The target was a bacterial protein containing a bifunctional deaminase-reductase C-terminal domain. The site combined helices, loops and a few strand residues, with many hydrophobic side chains among polar and acidic ones.

Target sequence: MKCSVFIATSADGYIATPEGGVDWLQTAGNPKAEMGNNADMGFNAFIDSVDCMIMGRKCMEVIAAMHLTPEQWPYRDLPIVVLSKTVRKPLKGLGYHAEIFASDIGDLIKDLEGRGLKHAYVDGGATITSFINRRLINEMTITQAPILLGNGIPLFGTLEHSVMLEKPESMVFPNGFIQYTYSVGYT

The binder was a nanobody (VHH), which started as: QVQLVETGGGLVQPGGSLRLSCTASGFTYGIYDDHWVRQAPGKGLEWLSSISGYRGRTSYADSVKGRFTISRDNAKNTLYLQMNSLQPDDTAVYFCARIRLIAGVLVGGYWGQGTQVTVSS

Here is the predicted structure of the unmutated complex.
């Protein structure tokens, strides 16, 4: 199974403020820039390329707090797996697309493969870190906003080993955001 | 400073038509997905229709498919809902809503104040 990351950070490597806020994405860079065909910064092509989504409890809580209707839901009809050993049911606001998984990540991957799923979107810093330490992330797309937050929730927690990133691709958007895509080398 | 304002509600007879407008102001760059949602008296919110910011793809709830048409004029920053064949159970407050995504991150949800639609003989 292929596992891919698609995530935004500050230039100093944070995915959110200490309070979990992401409003700085709205004000970073040039908000008047004409983005043209790149207004989504590649998200629609990415989300159309995956067939399931995996997230942690904190990511689930952030999304649920927005009180989205099923039709406001930006993740298509993807099956969503929420990793939690303490929550037994998804929070209201995730709708019928989400399920809780409390067991080993290796067993999750086998279960998803048994369902015919081939490409997972892995979201949330702690979840991403856990998947890297299990050598499960194959590809990362990181969109860097032109802002230093100075403090916040880091994209990566403690990695058990250094991990090489390979086959770089990059794009600079008119609003000052820079996107990098890498394959992950576990050798 | 960002704002969504609905207009075009009112009283209409069964079988009649209305066109709702939602004017967006203060929004800058980004991808916006726009929605129409309604709340009938004593009921929860019911999603009606969406239009994608990326390619303008539309979707409809089964309850309104074929009767309602969502559209958007980006030059005027205005979202529309054309409502035909209205029935008394379409009576509700109608809201527009806007979701903003930046690089795949949900960064905002915005709601208008709502406009009343009443379908009565």

All structures and binding outcomes here were computed, not measured. Residues are numbered sequentially along each chain, not by an antibody scheme.

In the starting model, the binder's CDR3 loop lay against target residues including V22, L25, Q26, M66, P74 and Y75. CDR1 met the target around A28, P31 and D40, while CDR2 touched N44. Each trial was compared with the working design, meaning the best one up to that point.

Trial 1 modified the binder through Y54L, in CDR2, and its predicted affinity held steady. The tyrosine had rested against target N44, whereas leucine found no lasting partner. With small gains and losses elsewhere, the ring's contact appeared dispensable in this setting. The starting sequence remained the working design.

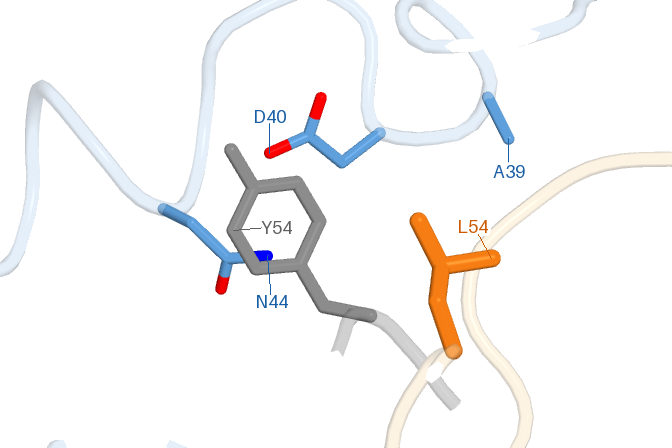
Y54L near target A39, D40 and N44, with the old side chain in gray, the new one in orange and target residues in blue. Throughout, dashed lines are the polar contacts of just the one model drawn; only those that persist from model to model count as bonds in the text.

In trial 2, modelled binding strength for the CDR1 variant I31W seemed level with the working design. Isoleucine had touched target D40, and tryptophan reached A39 as well. Nearby, however, binder T28 lost its hydrogen bond and Y29 exchanged some contacts for others. The larger side chain may simply have rearranged the interface, and it was not kept.

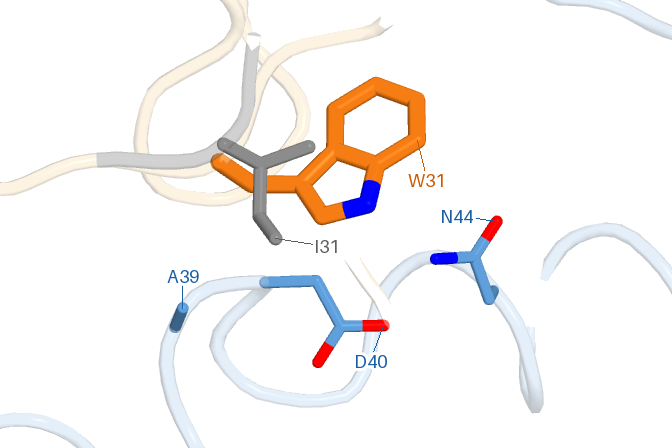
I31W beside target A39, D40 and N44.

With V105W in CDR3, the complex in trial 3 was predicted to be less stable. Valine had fitted against the hydrophobic target residues V22 and L25. The variant could not be placed reliably on the target, so its contacts were unknown, though a bulky indole may have needed more room than was available. Valine stayed.

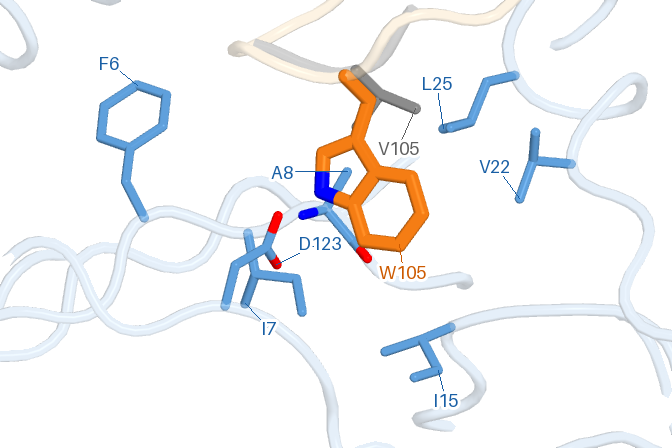
V105W with target F6, A8, V22 and L25 among the surrounding residues.

Here's what Y29W/R100E did in trial 4: it raised predicted affinity greatly. In CDR1, tyrosine had hydrogen-bonded to the backbone of target A28 and touched P31, M35 and N175. Tryptophan spread along the target loop from A28 to P31 and also met M41, N175 and F177. In CDR3, glutamate preserved arginine's hydrogen bond to target Q26 and added close packing against it.

Binder T28 also moved its hydrogen bond to the target's Q26 backbone. A broad indole plausibly suited this mix of loop backbone and hydrophobic side chains, but the substitutions arrived together, so neither could claim the gain. Both entered the working design.

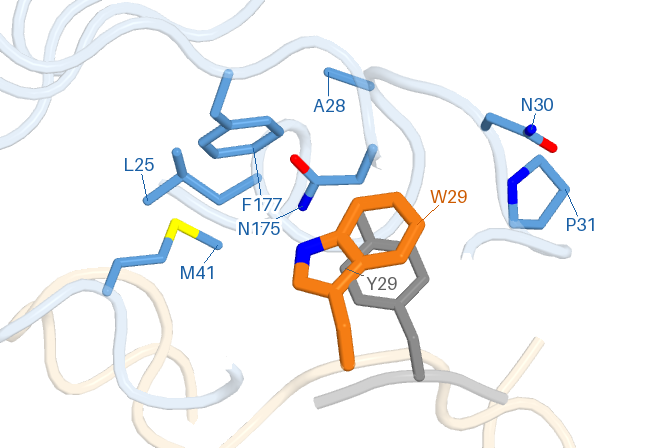
Y29W with target L25, A28, N30, P31, M41, N175 and F177.

Trial 5 introduced V107T into CDR3, and computed affinity stayed about the same. Threonine resembles valine in shape but carries a hydroxyl in place of one methyl group. It retained contact with target V22 and L25 while letting go of Q26, suggesting that a small branched shape was enough here. The working design kept valine.

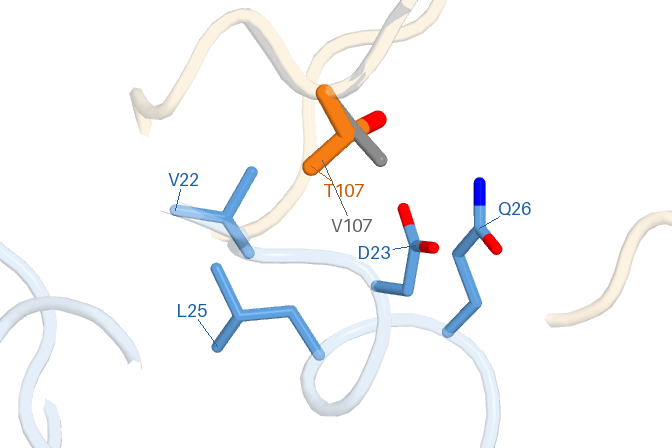
V107T beside target V22, D23, L25 and Q26.

For G53S in trial 6, predicted binding seemed stronger than for the working design. Neither glycine nor serine made a persistent target contact from this CDR2 position, although binder W29 gained target Q26 and lost P31. The contacts did not explain the improvement. Serine may have restricted the loop's flexibility, and the substitution was carried forward.

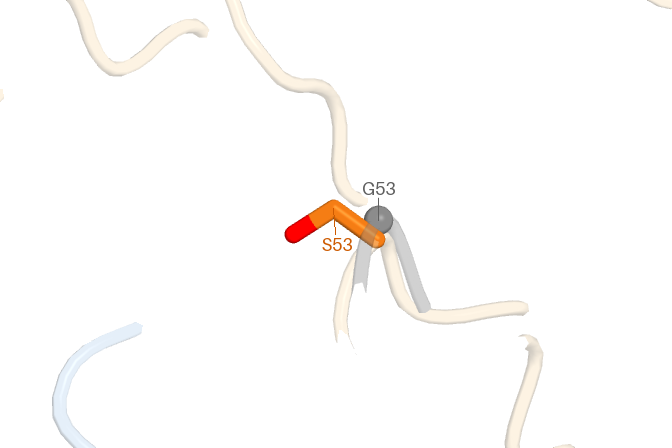
G53S in the binder, with no target residue near enough to be drawn.

Once the binder acquired W29Y/L106P in trial 7, the complex was expected to be far less stable. Tryptophan had hydrogen-bonded to the backbone of target L25 and covered Q26 through N30, N175 and F177, whereas tyrosine touched only P31. In CDR3, proline retained target M66 and Y75 but lost I63, P74 and leucine's backbone hydrogen bond to Y75. With both loops losing contacts, this trial could not apportion the damage. Neither substitution was kept.

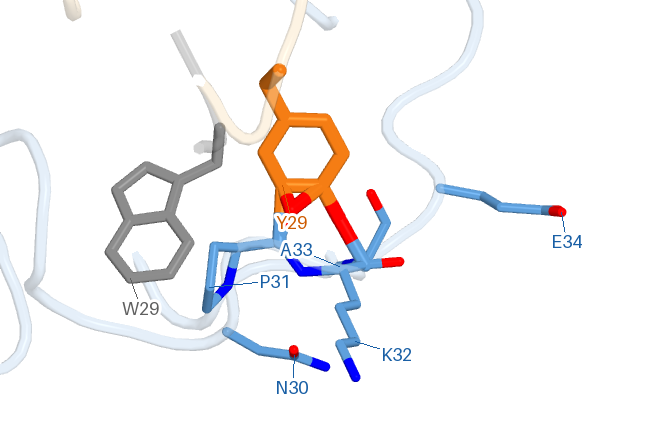
W29Y near target N30, P31 and K32, with the old binder laid onto the new pose.

Trial 8 tried L106V, which left predicted affinity essentially unchanged. The shorter valine still met target M66, P74 and Y75, though it no longer reached I63 or made the backbone hydrogen bond to Y75. Covering the main hydrophobic patch apparently sufficed. Leucine remained in the working design.

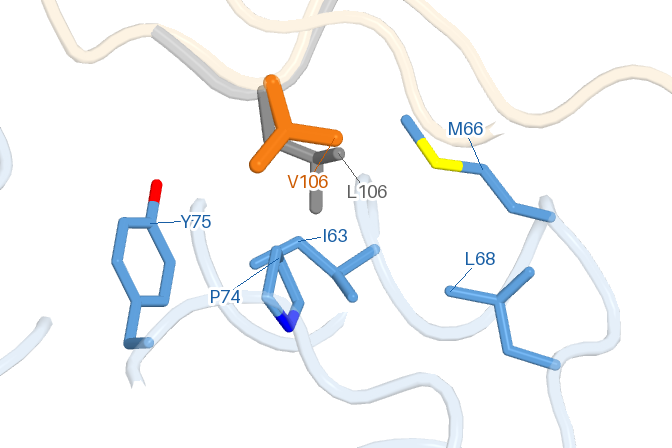
L106V among target I63, M66, L68, P74 and Y75.

In trial 9, CDR3 was altered through L101I, and modelled affinity held level. Leucine had lain against target F43, P74 and Y75. Its isomer gave up Y75, while the backbone of binder G104 gained a hydrogen bond to target Y121. This hydrophobic surface seemed to accept either branching pattern, and the working design stayed as it was.

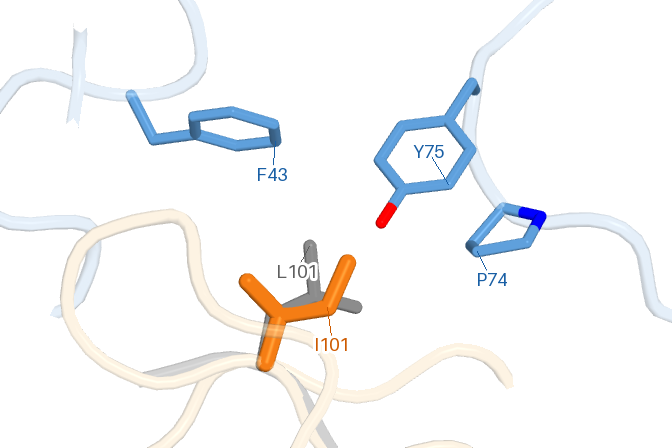
L101I beside target F43, P74 and Y75.

Predicted binding for the G104Y variant in trial 10 looked far weaker than for the working design. This CDR3 glycine had hydrogen-bonded through its backbone to target Y75. No dependable arrangement emerged for the variant, so any explanation was tentative, but a large ring could be hard to fit where the backbone approached the target so closely. The substitution was dropped.

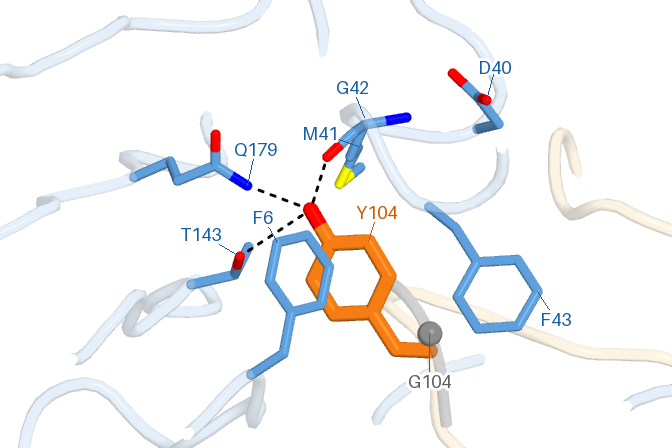
G104Y with target F6, M41, F43 and T143 among the residues shown.

With G104V in trial 11, the modelled complex was also much less stable. Its geometry was again uncertain, leaving the fate of the bond to target Y75 unknown. Since valine is considerably smaller than tyrosine, the position may have had almost no spare room, or needed a backbone conformation that glycine adopts most easily. Glycine was retained.

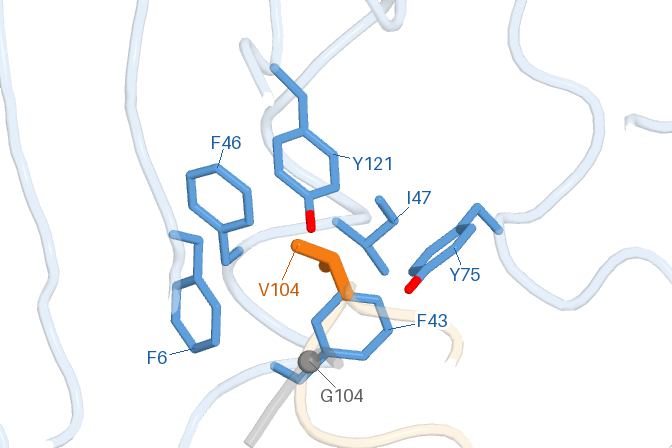
G104V laid onto the earlier design's pose, near target F6, F43, Y75 and Y121.

Here's what I31G/E100G did in trial 12: it sharply lowered expected affinity. Position 31 exchanged its packing against target A39 and D40 for a hydrogen bond between its own backbone and that of A39. Position 100 lost its bond to target Q26 and only grazed that residue. Binder W29 also lost its hold on target L25 through T27. The glycines probably removed useful surface and loosened the loops, though their separate effects were unresolved. The pair was discarded.

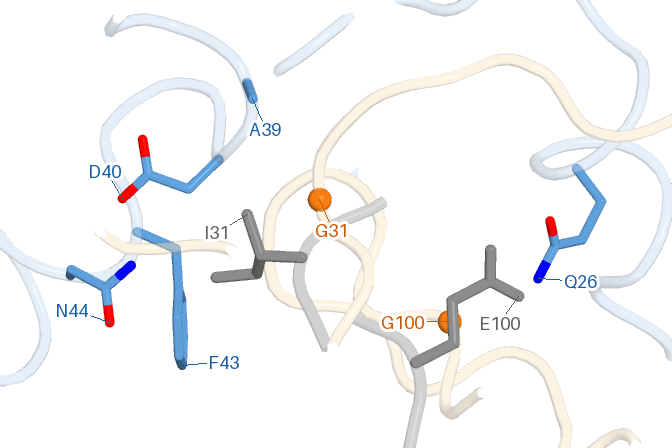
I31G/E100G with target Q26, A39, D40, F43 and N44.

Trial 13 made the V107T substitution again, now in a binder carrying S53, and predicted affinity hardly moved. As before, threonine kept target V22 and L25 but not Q26. The repeat supported the idea that a hydroxyl was tolerated here without offering an advantage, and valine stayed.

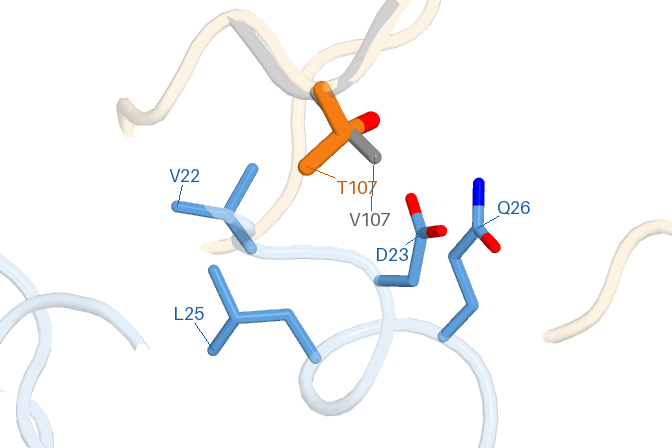
V107T in the S53 background, beside target V22, D23, L25 and Q26.

In trial 14, computed binding strength for G109E/Y110D appeared far lower than for the working design. At this end of CDR3, glycine had only brushed target M66 and L68. Glutamate settled against M66 through L68 and hydrogen-bonded to the H67 backbone. Aspartate, however, lost tyrosine's bond to target Q26 and found no steady replacement.

Binder T28 and W29 lost hydrogen bonds too, and a new salt bridge from binder R55 to target D48 did not compensate. Losing the tyrosine or adding neighboring negative charges could have been responsible. Neither substitution was adopted.

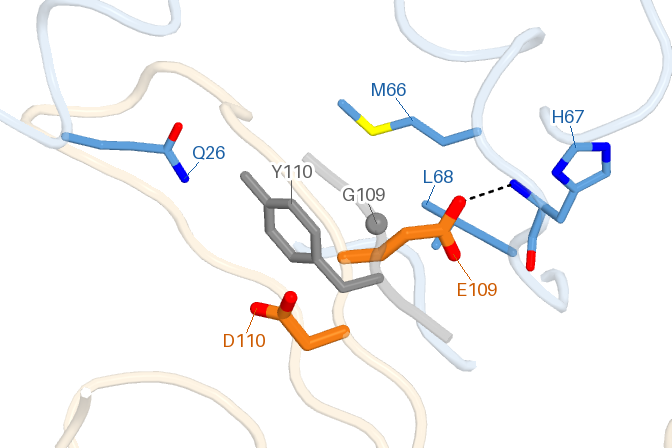
G109E/Y110D near target Q26, M66, H67 and L68.

Given W29Y/G109Q in trial 15, the complex was predicted to be about as stable as before. This time tyrosine hydrogen-bonded to the target backbone at L25, Q26, A28 and G29, and kept contact with N175 and F177. Glutamine leaned on target L68 and bonded to Q72. Tyrosine may have been adequate in this arrangement, or glutamine may have offset a loss. The working design did not change.

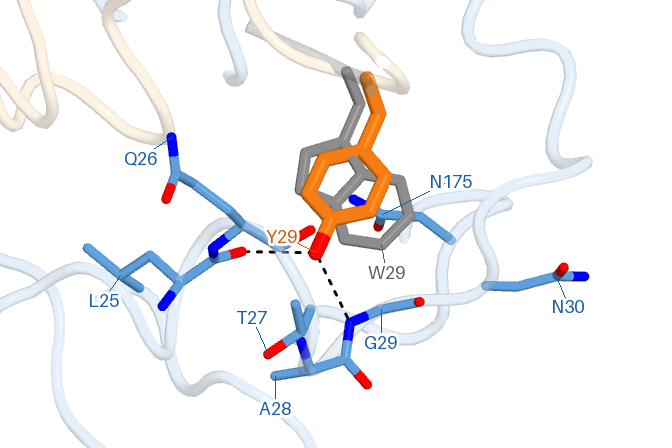
W29Y alongside target L25 through N30 and N175.

Trial 16 applied L106P alone, and it lowered predicted affinity. Proline touched target I63, M66 and Y75 but lost P74 and the backbone hydrogen bond to Y75. Valine had lost that bond without a clear penalty, so proline's rigid backbone or the missing P74 contact was the likelier cause. The decline was smaller than in trial 7, suggesting that W29Y had contributed there. Leucine stayed.

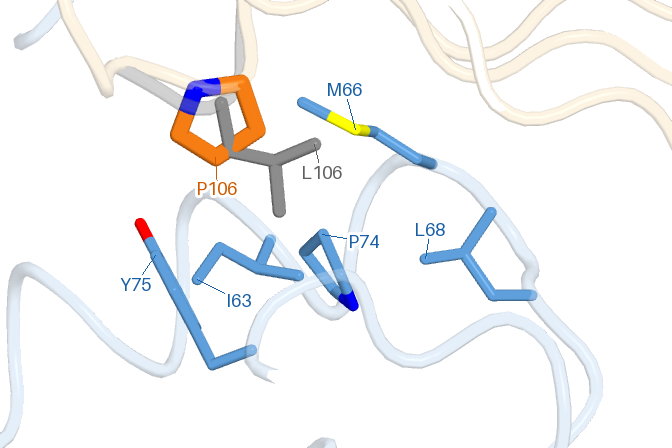
L106P among target I63, M66, L68, P74 and Y75.

Trial 17 changed the binder through I31G alone, and modelled affinity fell steeply. Isoleucine had rested on target A39 and D40, while glycine scarcely reached A39. Binder T28 and W29 also shifted, losing their bonds to the target backbone at Q26 and L25. Since tryptophan had been tolerated earlier, side-chain bulk at position 31 probably helped hold CDR1 in place. This substitution could have accounted for trial 12's loss by itself, and it was set aside.

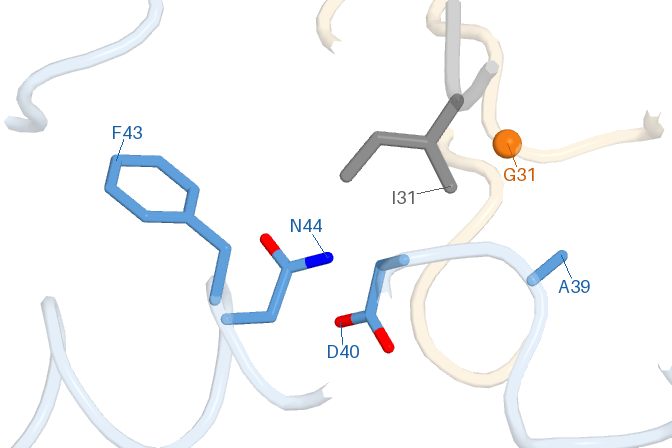
I31G beside target A39, D40, F43 and N44.

For G109I in trial 18, predicted binding strength seemed higher than for the working design. Isoleucine turned glycine's glancing contact with target M66 and L68 into proper packing, although binder V107 lost touch with target L25. A branched hydrocarbon plausibly suited the nonpolar methionine and leucine. The substitution was kept.

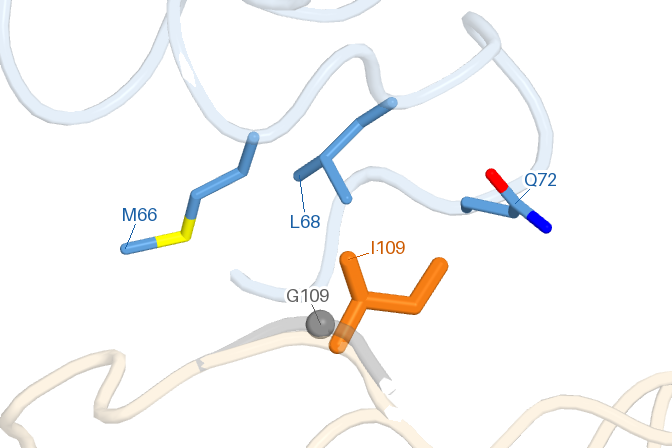
G109I with target M66, L68 and Q72.

The best design overall carried Y29W/G53S/R100E/G109I. It had a confidently modelled interface and was predicted to bind far better than the starting nanobody.

Final sequence: QVQLVETGGGLVQPGGSLRLSCTASGFTWGIYDDHWVRQAPGKGLEWLSSISSYRGRTSYADSVKGRFTISRDNAKNTLYLQMNSLQPDDTAVYFCARIELIAGVLVGIYWGQGTQVTVSS

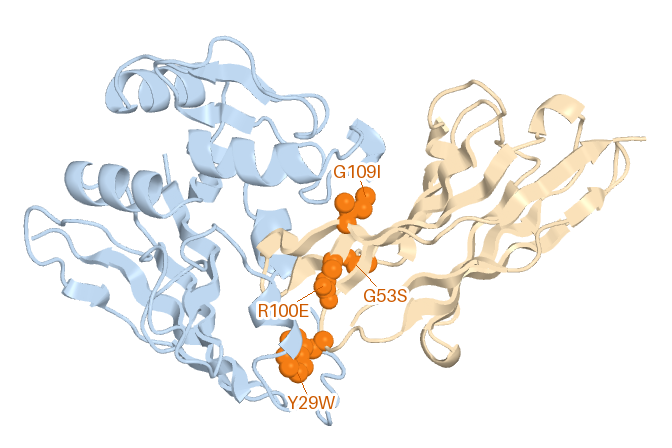
The final complex, with the target in pale blue, the binder in pale orange and side chains that differ from the start as orange spheres.

Against this target, the predictions favored a largely hydrophobic CDR3. Binder L101, I102, V105 and L106 covered a surface that included target V22, L25, F43, M66, P74 and Y75, and isoleucine at 109 added packing on target M66 and L68. Similar shapes were tolerated in the binder: isoleucine at 101, valine at 106 and threonine at 107. Glycine was strongly preferred at 104. Binder E100 and Y110 supplied hydrogen bonds to target Q26, though neither position was varied alone.

In CDR1, the models favored a substantial side chain at 31 and a broad aromatic at 29, where tryptophan's gain came together with R100E. Serine at 53 in CDR2 helped without a steady target contact. The predictions argued against tyrosine or valine at 104, tryptophan at 105, proline at 106, glycine at 31, and paired acidic residues at 109 and 110.